# Side-chain swaps in a minibinder against a carboxymuconolactone decarboxylase-like protein

The target was a bacterial protein containing a carboxymuconolactone decarboxylase-like domain. Its site combined helical surfaces with the loops beside them.

Target sequence: MRCGPPTRQSEGLPAHSSGYSSPQKGAQQTMSIFKLVEEPAASPKVQETYEKIKARYGGVIPAVYKAFANDPEYLASLNDHIVRVMAPRRIDAKTKEVIAFVVAAMNGCDFCSHAHAAGLRRFGYDDEAIAEILGTTALWSEVTRFNIGARVSWPKDVE

Starting minibinder, 85 residues: GYSEEEALALLREFASSAEFFQILARRLRENGADNIDVAFVGQMGRWIERGFDTDEEDNATVLEQIYKDYPEVTDAAIAEYLRRQ

Co-folded model of the target and the binder:
């Protein structure tokens, strides 16, 4: 599953590699199994949801929404759900960003991993901190895989 | 403009202002900033506007990190915000 903007050219990328694909060609072929619905092509229902998204995100529409827009009703309900889930309430926004990053990394979503890592960096997590998050994630992935193989159960593993 | 120390001090003062975050998000977008950064700053402003319990120190950190990558845009946002006060 992929989430977030398709043309992310974040920090530090080598600009002159001969293996560098044209952003336009490579992005279109590797981004999605169907079209991203851009604003000019949006149906009236999608346009209505896009206005809400822009109001929340400083005038931009993150690319993940454009993929969902191929199903306008799904886009609208997803947008409402994200607002409810990601708003800080009992759990602060920084912690929710860590959770989102961990989920993205464990599921192998390249787009979501980059997007949420960028969010972590804006919360002040440097590379060492992000590596610590990944190390914690990797440890508990290892332990759970071992427990699955060993059939360890709570609390009836002796029965 | 502002020295780095002056800008950082002002950003910490503005960390609880939804209006400042909204001005910054708009200026970031208008100046071609990374869409992830525009969306992130915009969302923070929206949460503050709606009265969600955002952590003020985290808000300040966000502004400082944005300033590192977009110092000129951030300086302009500071100037616009102060003019509106």
């Amino acid at each position: 599953m992929r989430c977030g903007p398709p043309t992310r050219q974040s920090e530090g990328l080598p600009a002159h590699s001969s293996g560098y694909s044209s952003p336009q060609k490579g992005a279109q072929q590797t981004m999605s199994i169907f079209k991203l619905v851009e604003e000019p092509a949006a149906s009236p229902k999608v346009q209505e949801t896009y206005e809400k998204i822009k109001a929340r995100y400083g005038g931009v529409i993150p690319a993940v929404y454009k993929a969902f827009a191929n199903d306008p009703e799904y886009l609208a309900s997803l947008n409402d759900h994200i607002v409810r889930v990601m708003a800080p309430r009992r759990i602060d926004a920084k912690t929710k960003e860590v959770i989102a990053f961990v989920v993205a990394a464990m599921n192998g979503c390249d787009f979501c991993s980059h997007a949420h890592a960028a969010g972590l960096r804006r919360f002040g997590y440097d590379d060492e901190a992000i590596a610590e998050i990944l190390g914690t994630t990797a440890l508990w992935s290892e332990v759970t895989r071992f427990n699955i193989g060993a059939r360890v159960s709570w609390p009836k593993d002796v029965e | 403009g502002y020295s780095e120390e002056e800008a950082l001090a002002l950003l910490r003062e503005f960390a609880s202002s939804a209006e400042f975050f909204q001005i910054l998000a708009r200026r970031l977008r208008e100046n071609g900033a990374d869409n992830i950064d525009v969306a992130f700053v915009g969302q923070m402003g929206r949460w503050i506007e709606r009265g969600f319990d955002t952590d003020e120190e985290d808000n300040a950190t966000v502004l400082e990190q944005i300033y590192k990558d977009y110092p000129e845009v951030t300086d302009a946002a500071i100037a616009e915000y102060l003019r509106r006060q």

Each round made one swap in the parent, the best design up to that point. All structures were computer models, and the effects on binding were predicted from them, not measured.

## 1. Phe40Tyr

Phe40, on binder helix 3, lay against target Gly119, Arg122 and Phe123. In the Phe40Tyr variant, predicted recognition of the target was far poorer. No reliable bound arrangement emerged. The added hydroxyl may have been hard to accommodate, since burying a polar group is costly without a well-placed partner.

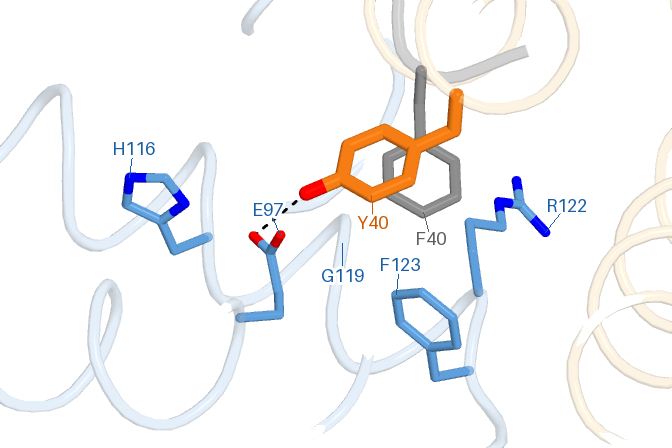
Phe40Tyr, with the old side chain in gray, the new in orange, and target Glu97, His116, Gly119, Arg122 and Phe123 in blue. Here and below, any dashes link polar atoms that lie close in one sampled model; only those that persist from model to model count as bonds in the text.

## 2. Asp37Gln

Asp37, also on helix 3, formed a salt bridge with target Arg122. With glutamine there, predicted binding went down sharply. The binder could not be placed with confidence, plausibly because a neutral amide could not replace the charge pairing.

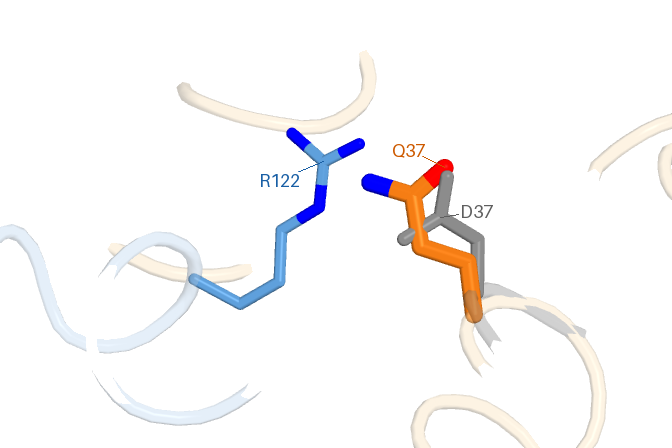
Asp37Gln laid onto the parent's pose, beside target Arg122.

## 3. Met44Trp

Met44, on binder helix 3, only grazed target Phe123. Met44Trp was expected to lower affinity. The tryptophan reached target Ala93 and Phe123, and binder Gln43 gained packing against target Arg56. However, binder Asp58 and Val62 lost their packing against target Lys94 and Phe123, respectively, suggesting that the bulky ring crowded helix 4.

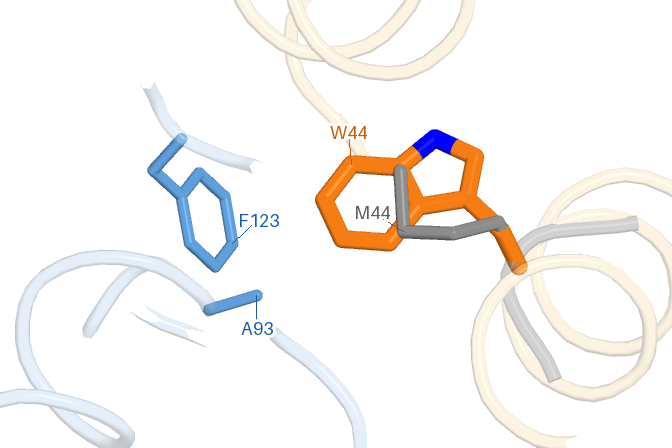
Met44Trp with target Ala93 and Phe123.

## 4. Ala25Phe

Ala25, on binder helix 2, made marginal contact with target Gly58. Checked in silico, Ala25Phe looked like a major downgrade. Modelling gave no dependable complex, perhaps because a phenyl ring needed more room than the target loop left.

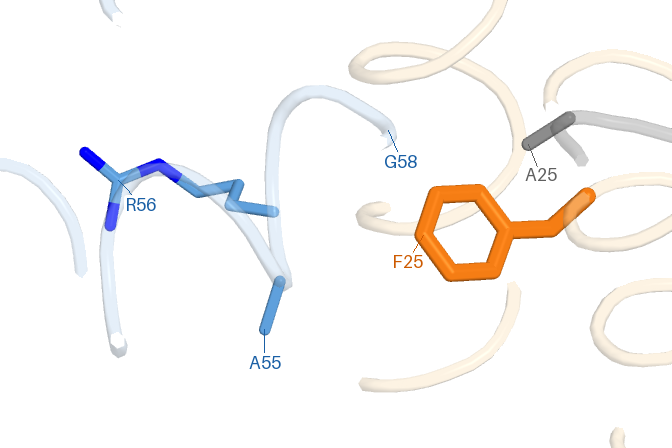
Ala25Phe with target Ala55, Arg56 and Gly58.

## 5. Trp47Phe

Trp47, on binder helix 3, covered target Met86, Ala87, Pro88 and Ala93. With Trp47Phe in place, the binder was predicted to roughly match the parent, which was retained. Phenylalanine kept all but Ala93, while binder Met44 settled against target Phe123. A smaller aromatic ring apparently sufficed for this nonpolar patch.

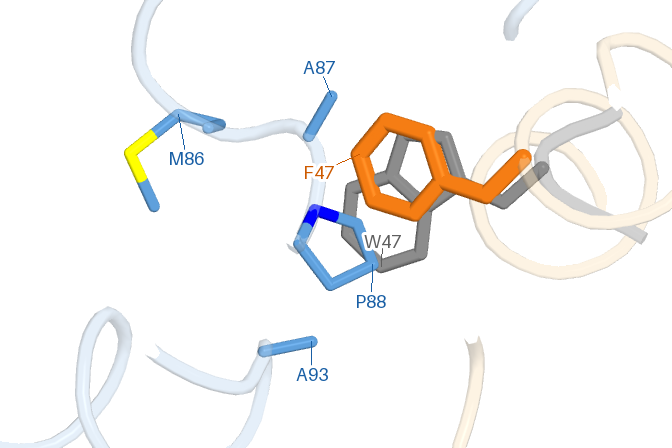
Trp47Phe with target Met86, Ala87, Pro88 and Ala93.

## 6. Ile36Asn

Ile36, on binder helix 3, lightly brushed target Ala115 and Ala118. In the Ile36Asn variant, modelled recognition was better, and it became the parent. Asparagine merely skimmed Ala115, so the contacts did not explain the gain. A polar group may have suited this peripheral position better than a hydrophobic one.

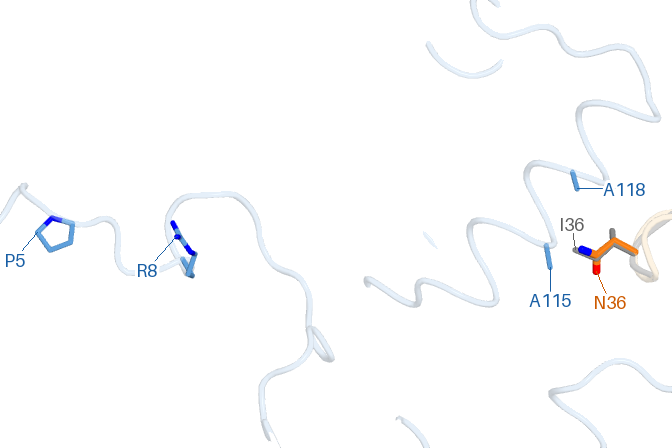
Ile36Asn with target Pro5, Arg8, Ala115 and Ala118.

## 7. Phe40Leu

In the new parent, Phe40 still rested on target Gly119, Arg122 and Phe123. On swapping it for leucine, computed binding fell steeply. No trustworthy pose was found. Leucine is also hydrophobic, so side-chain shape probably mattered here.

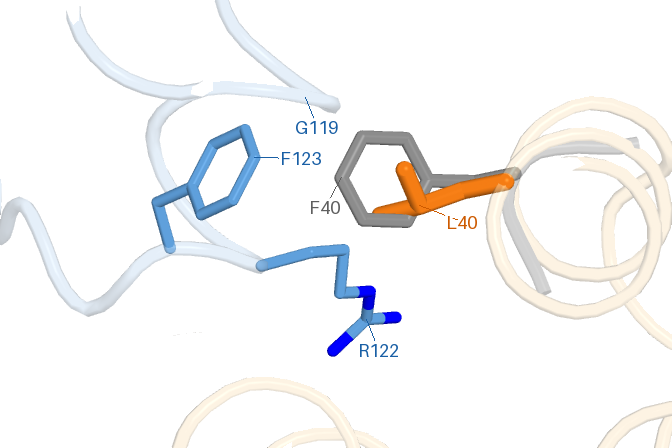
Phe40Leu laid onto the parent's pose, with target Gly119, Arg122 and Phe123.

## 8. Arg29Gln

Arg29, on binder helix 2, hydrogen-bonded to the backbone of target Gly58 and lay along Gly59 and Val60. Arg29Gln was expected to lower affinity greatly. The binder's placement became uncertain. Glutamine can donate hydrogen bonds too, but it may have lacked the reach to hold this loop.

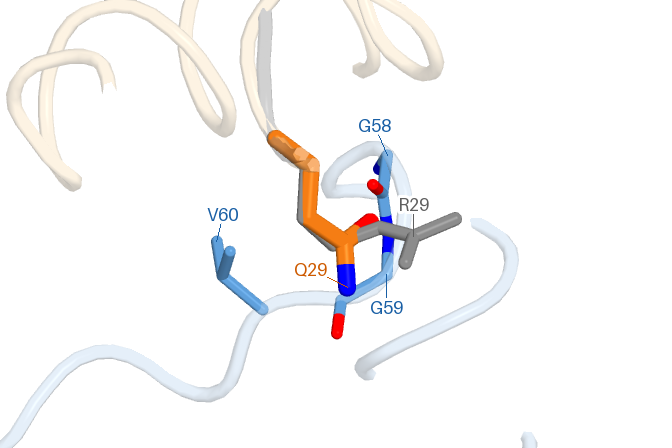
Arg29Gln laid onto the parent's pose, with target Gly58, Gly59 and Val60.

## 9. Asp69Asn

Asp69, on binder helix 4, made a second salt bridge to target Arg122. In silico, Asp69Asn looked like a downgrade. Asparagine held no stable target contact, and Arg122 also lost its backbone hydrogen bond with binder Gln65 and its packing with binder Ile66. Because the swap preserved size, the missing charge was the likely cause.

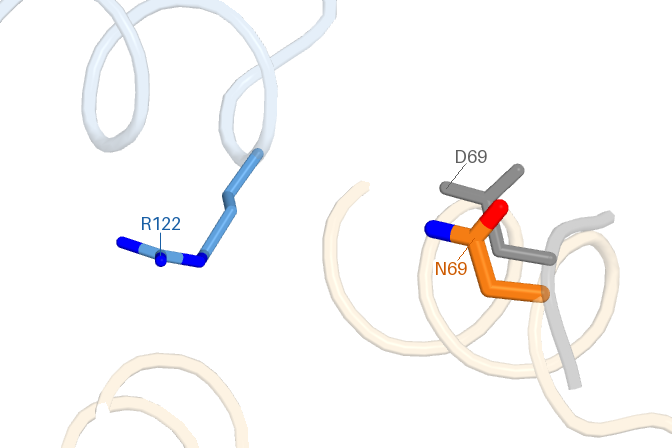
Asp69Asn with target Arg122.

## 10. Asn35Arg

Asn35, on binder helix 3, leaned on target Val60. With Asn35Arg in place, the binder was predicted to underperform the parent. Arginine kept that contact but sat near target Lys66, and binder Arg29 lost its packing with Val60. Repulsion between positive charges may have contributed.

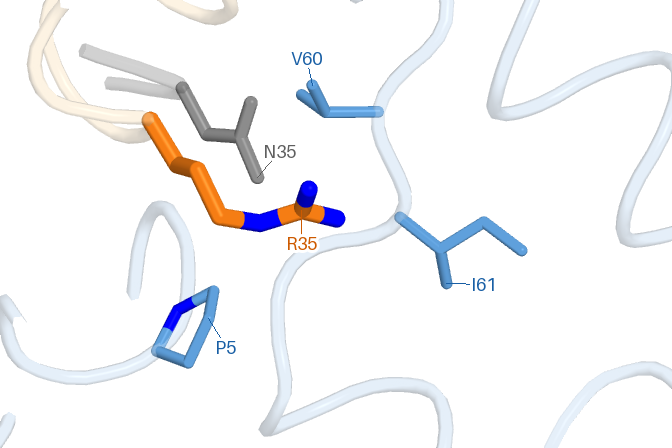
Asn35Arg with target Pro5, Val60 and Ile61.

## 11. Gln43Phe

Gln43, on binder helix 3, nestled against target Arg56 and Tyr57, sharing a main-chain hydrogen bond with the former and another hydrogen bond with the latter. In the Gln43Phe variant, predicted recognition was much poorer. No convincing complex formed in the model. The ring probably fitted badly and offered no side-chain hydrogen bonding.

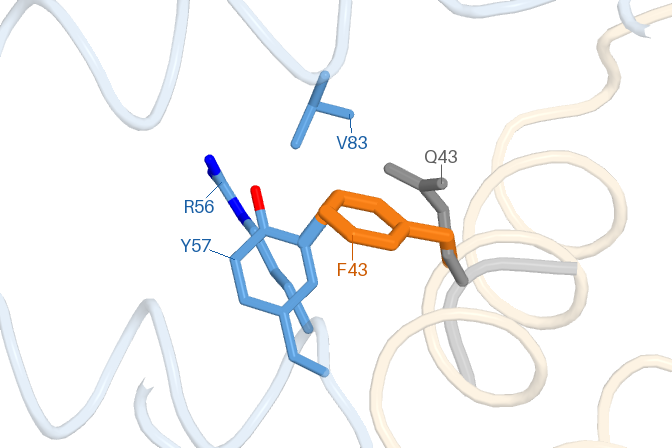
Gln43Phe with target Arg56, Tyr57 and Val83.

## 12. Arg46Trp

Arg46, on binder helix 3, lay against target Arg56. With tryptophan there, predicted binding went up, and the swap joined Ile36Asn in the parent. The indole kept the Arg56 contact and added target Val83. It likely helped by covering more nonpolar surface and offering the target's arginine an aromatic neighbour instead of another positive charge.

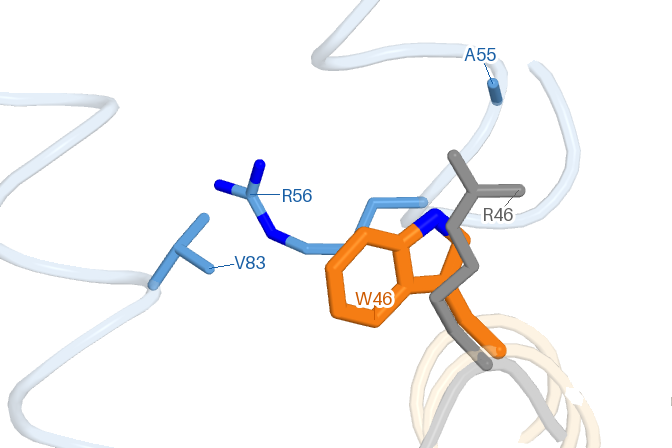
Arg46Trp with target Ala55, Arg56 and Val83.

## 13. Asp58Tyr

Asp58, on binder helix 4, touched target Lys94 and Phe123, forming a salt bridge with the lysine while close to the like-charged target Asp92. Asp58Tyr was expected to lower affinity. Tyrosine contacted all three, but the salt bridge vanished and binder Gln65 lost contact with target Gly124. Its bulk may have disturbed the seating of helix 4.

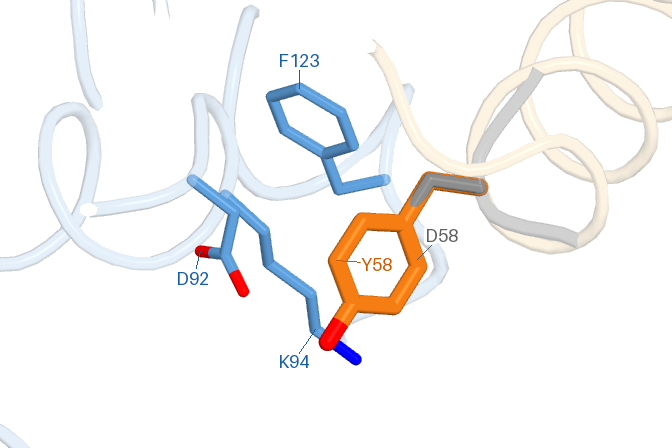
Asp58Tyr with target Asp92, Lys94 and Phe123.

## 14. Phe40Ile

Binder Phe40 continued to span target Gly119, Arg122 and Phe123. Checked computationally, Phe40Ile looked like a wash and was not kept. Isoleucine retained only Arg122, while binder Met44 packed against Phe123, possibly compensating. The contacts did not settle why isoleucine fared so much better than leucine, and the two were tried on different parents.

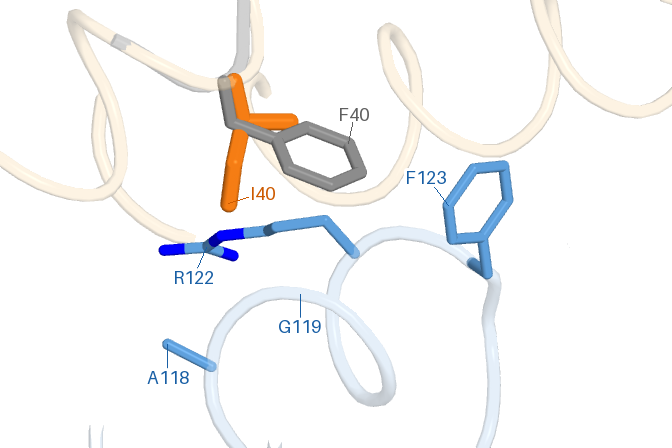
Phe40Ile with target Ala118, Gly119, Arg122 and Phe123.

## 15. Asp58Asn

Binder Asp58 still paired with target Lys94, touched Phe123 and sat near Asp92. With Asp58Asn in place, the binder about equalled the parent in predicted binding, so aspartate stayed. Asparagine preserved the packing against Lys94 and Phe123. Losing the attraction to Lys94 may have been offset by losing the repulsion from Asp92.

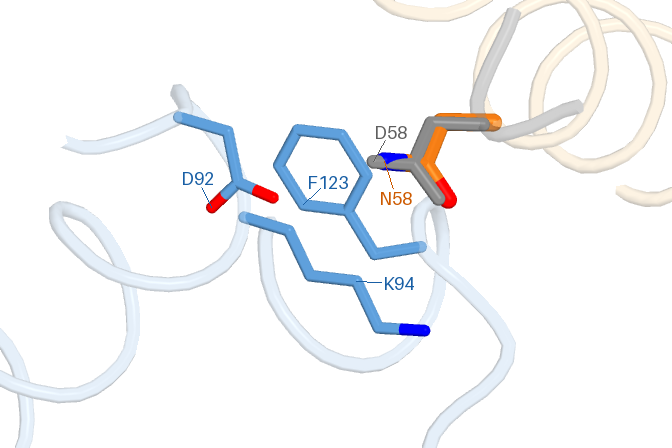
Asp58Asn with target Asp92, Lys94 and Phe123.

## 16. Asp53Glu

Asp53, in a binder loop, scarcely reached target Pro88. In the Asp53Glu variant, modelled recognition was essentially unchanged, and the parent stood. Glutamate made the same faint contact, so its extra length probably mattered little at this edge.

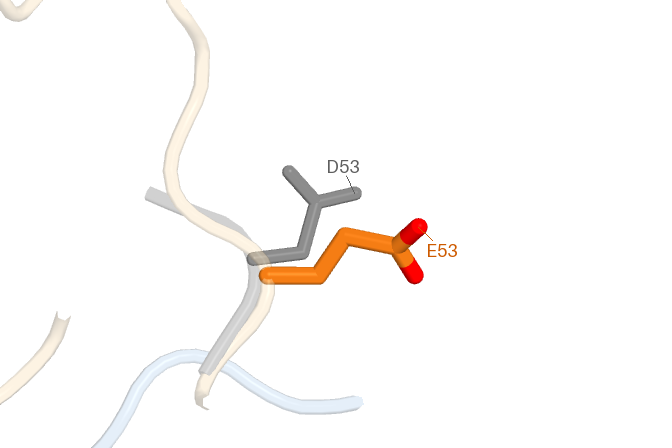
Asp53Glu, with no target residue near enough to draw.

## 17. Trp47Tyr

Binder Trp47 still lay across target Met86, Ala87, Pro88 and Ala93. Trp47Tyr was expected to leave affinity about the same and was not carried forward. Tyrosine touched only Ala87 and Pro88. All three aromatic residues covered that pair, suggesting it was the core of the patch.

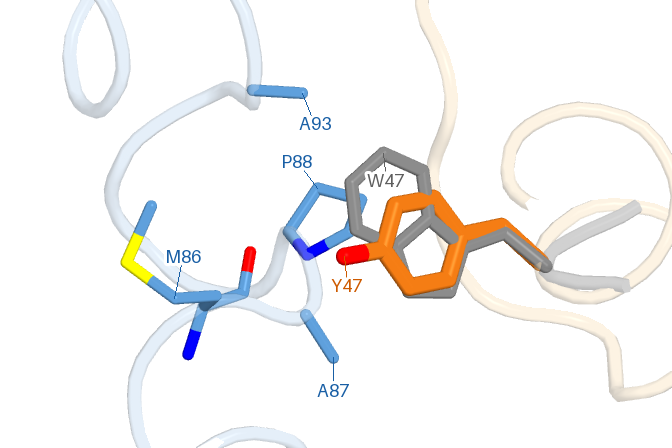
Trp47Tyr with target Met86, Ala87, Pro88 and Ala93.

## The final design

The best design overall was Ile36Asn + Arg46Trp. It was predicted to bind far better than the starting design, and its interface was modelled with confidence.

Final sequence: GYSEEEALALLREFASSAEFFQILARRLRENGADNNDVAFVGQMGWWIERGFDTDEEDNATVLEQIYKDYPEVTDAAIAEYLRRQ

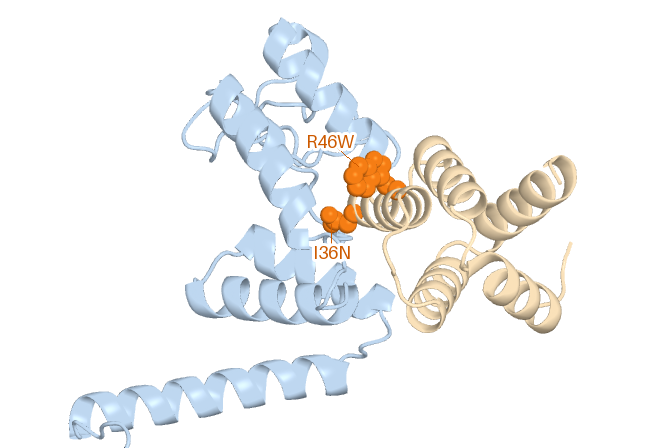
The final complex, with the target in pale blue, the binder in pale orange and the Ile36Asn + Arg46Trp side chains as orange spheres.

## What this target wants from a binder

The predictions favored an interface centred on binder helix 3, supported by helices 2 and 4. Target Arg122 was best served by negative charges at both binder positions 37 and 69. The target stretch from Arg56 to Val60 favored the hydrogen-bonding binder residues Arg29 and Gln43, with tryptophan at 46 extending the packing to target Val83.

Binder position 40 was selective, accepting phenylalanine or, on the final parent, isoleucine, while tyrosine and leucine fared badly. Position 47 accepted each aromatic ring tried, 58 took a compact aspartate or asparagine, and 53 took either acid. Asparagine was preferred to isoleucine at the peripheral position 36.

The predictions argued against large aromatics at binder positions 25, 43, 44 and 58, and against arginine at 35, near target Lys66. Extra bulk was favored where it added packing and left neighbouring contacts in place.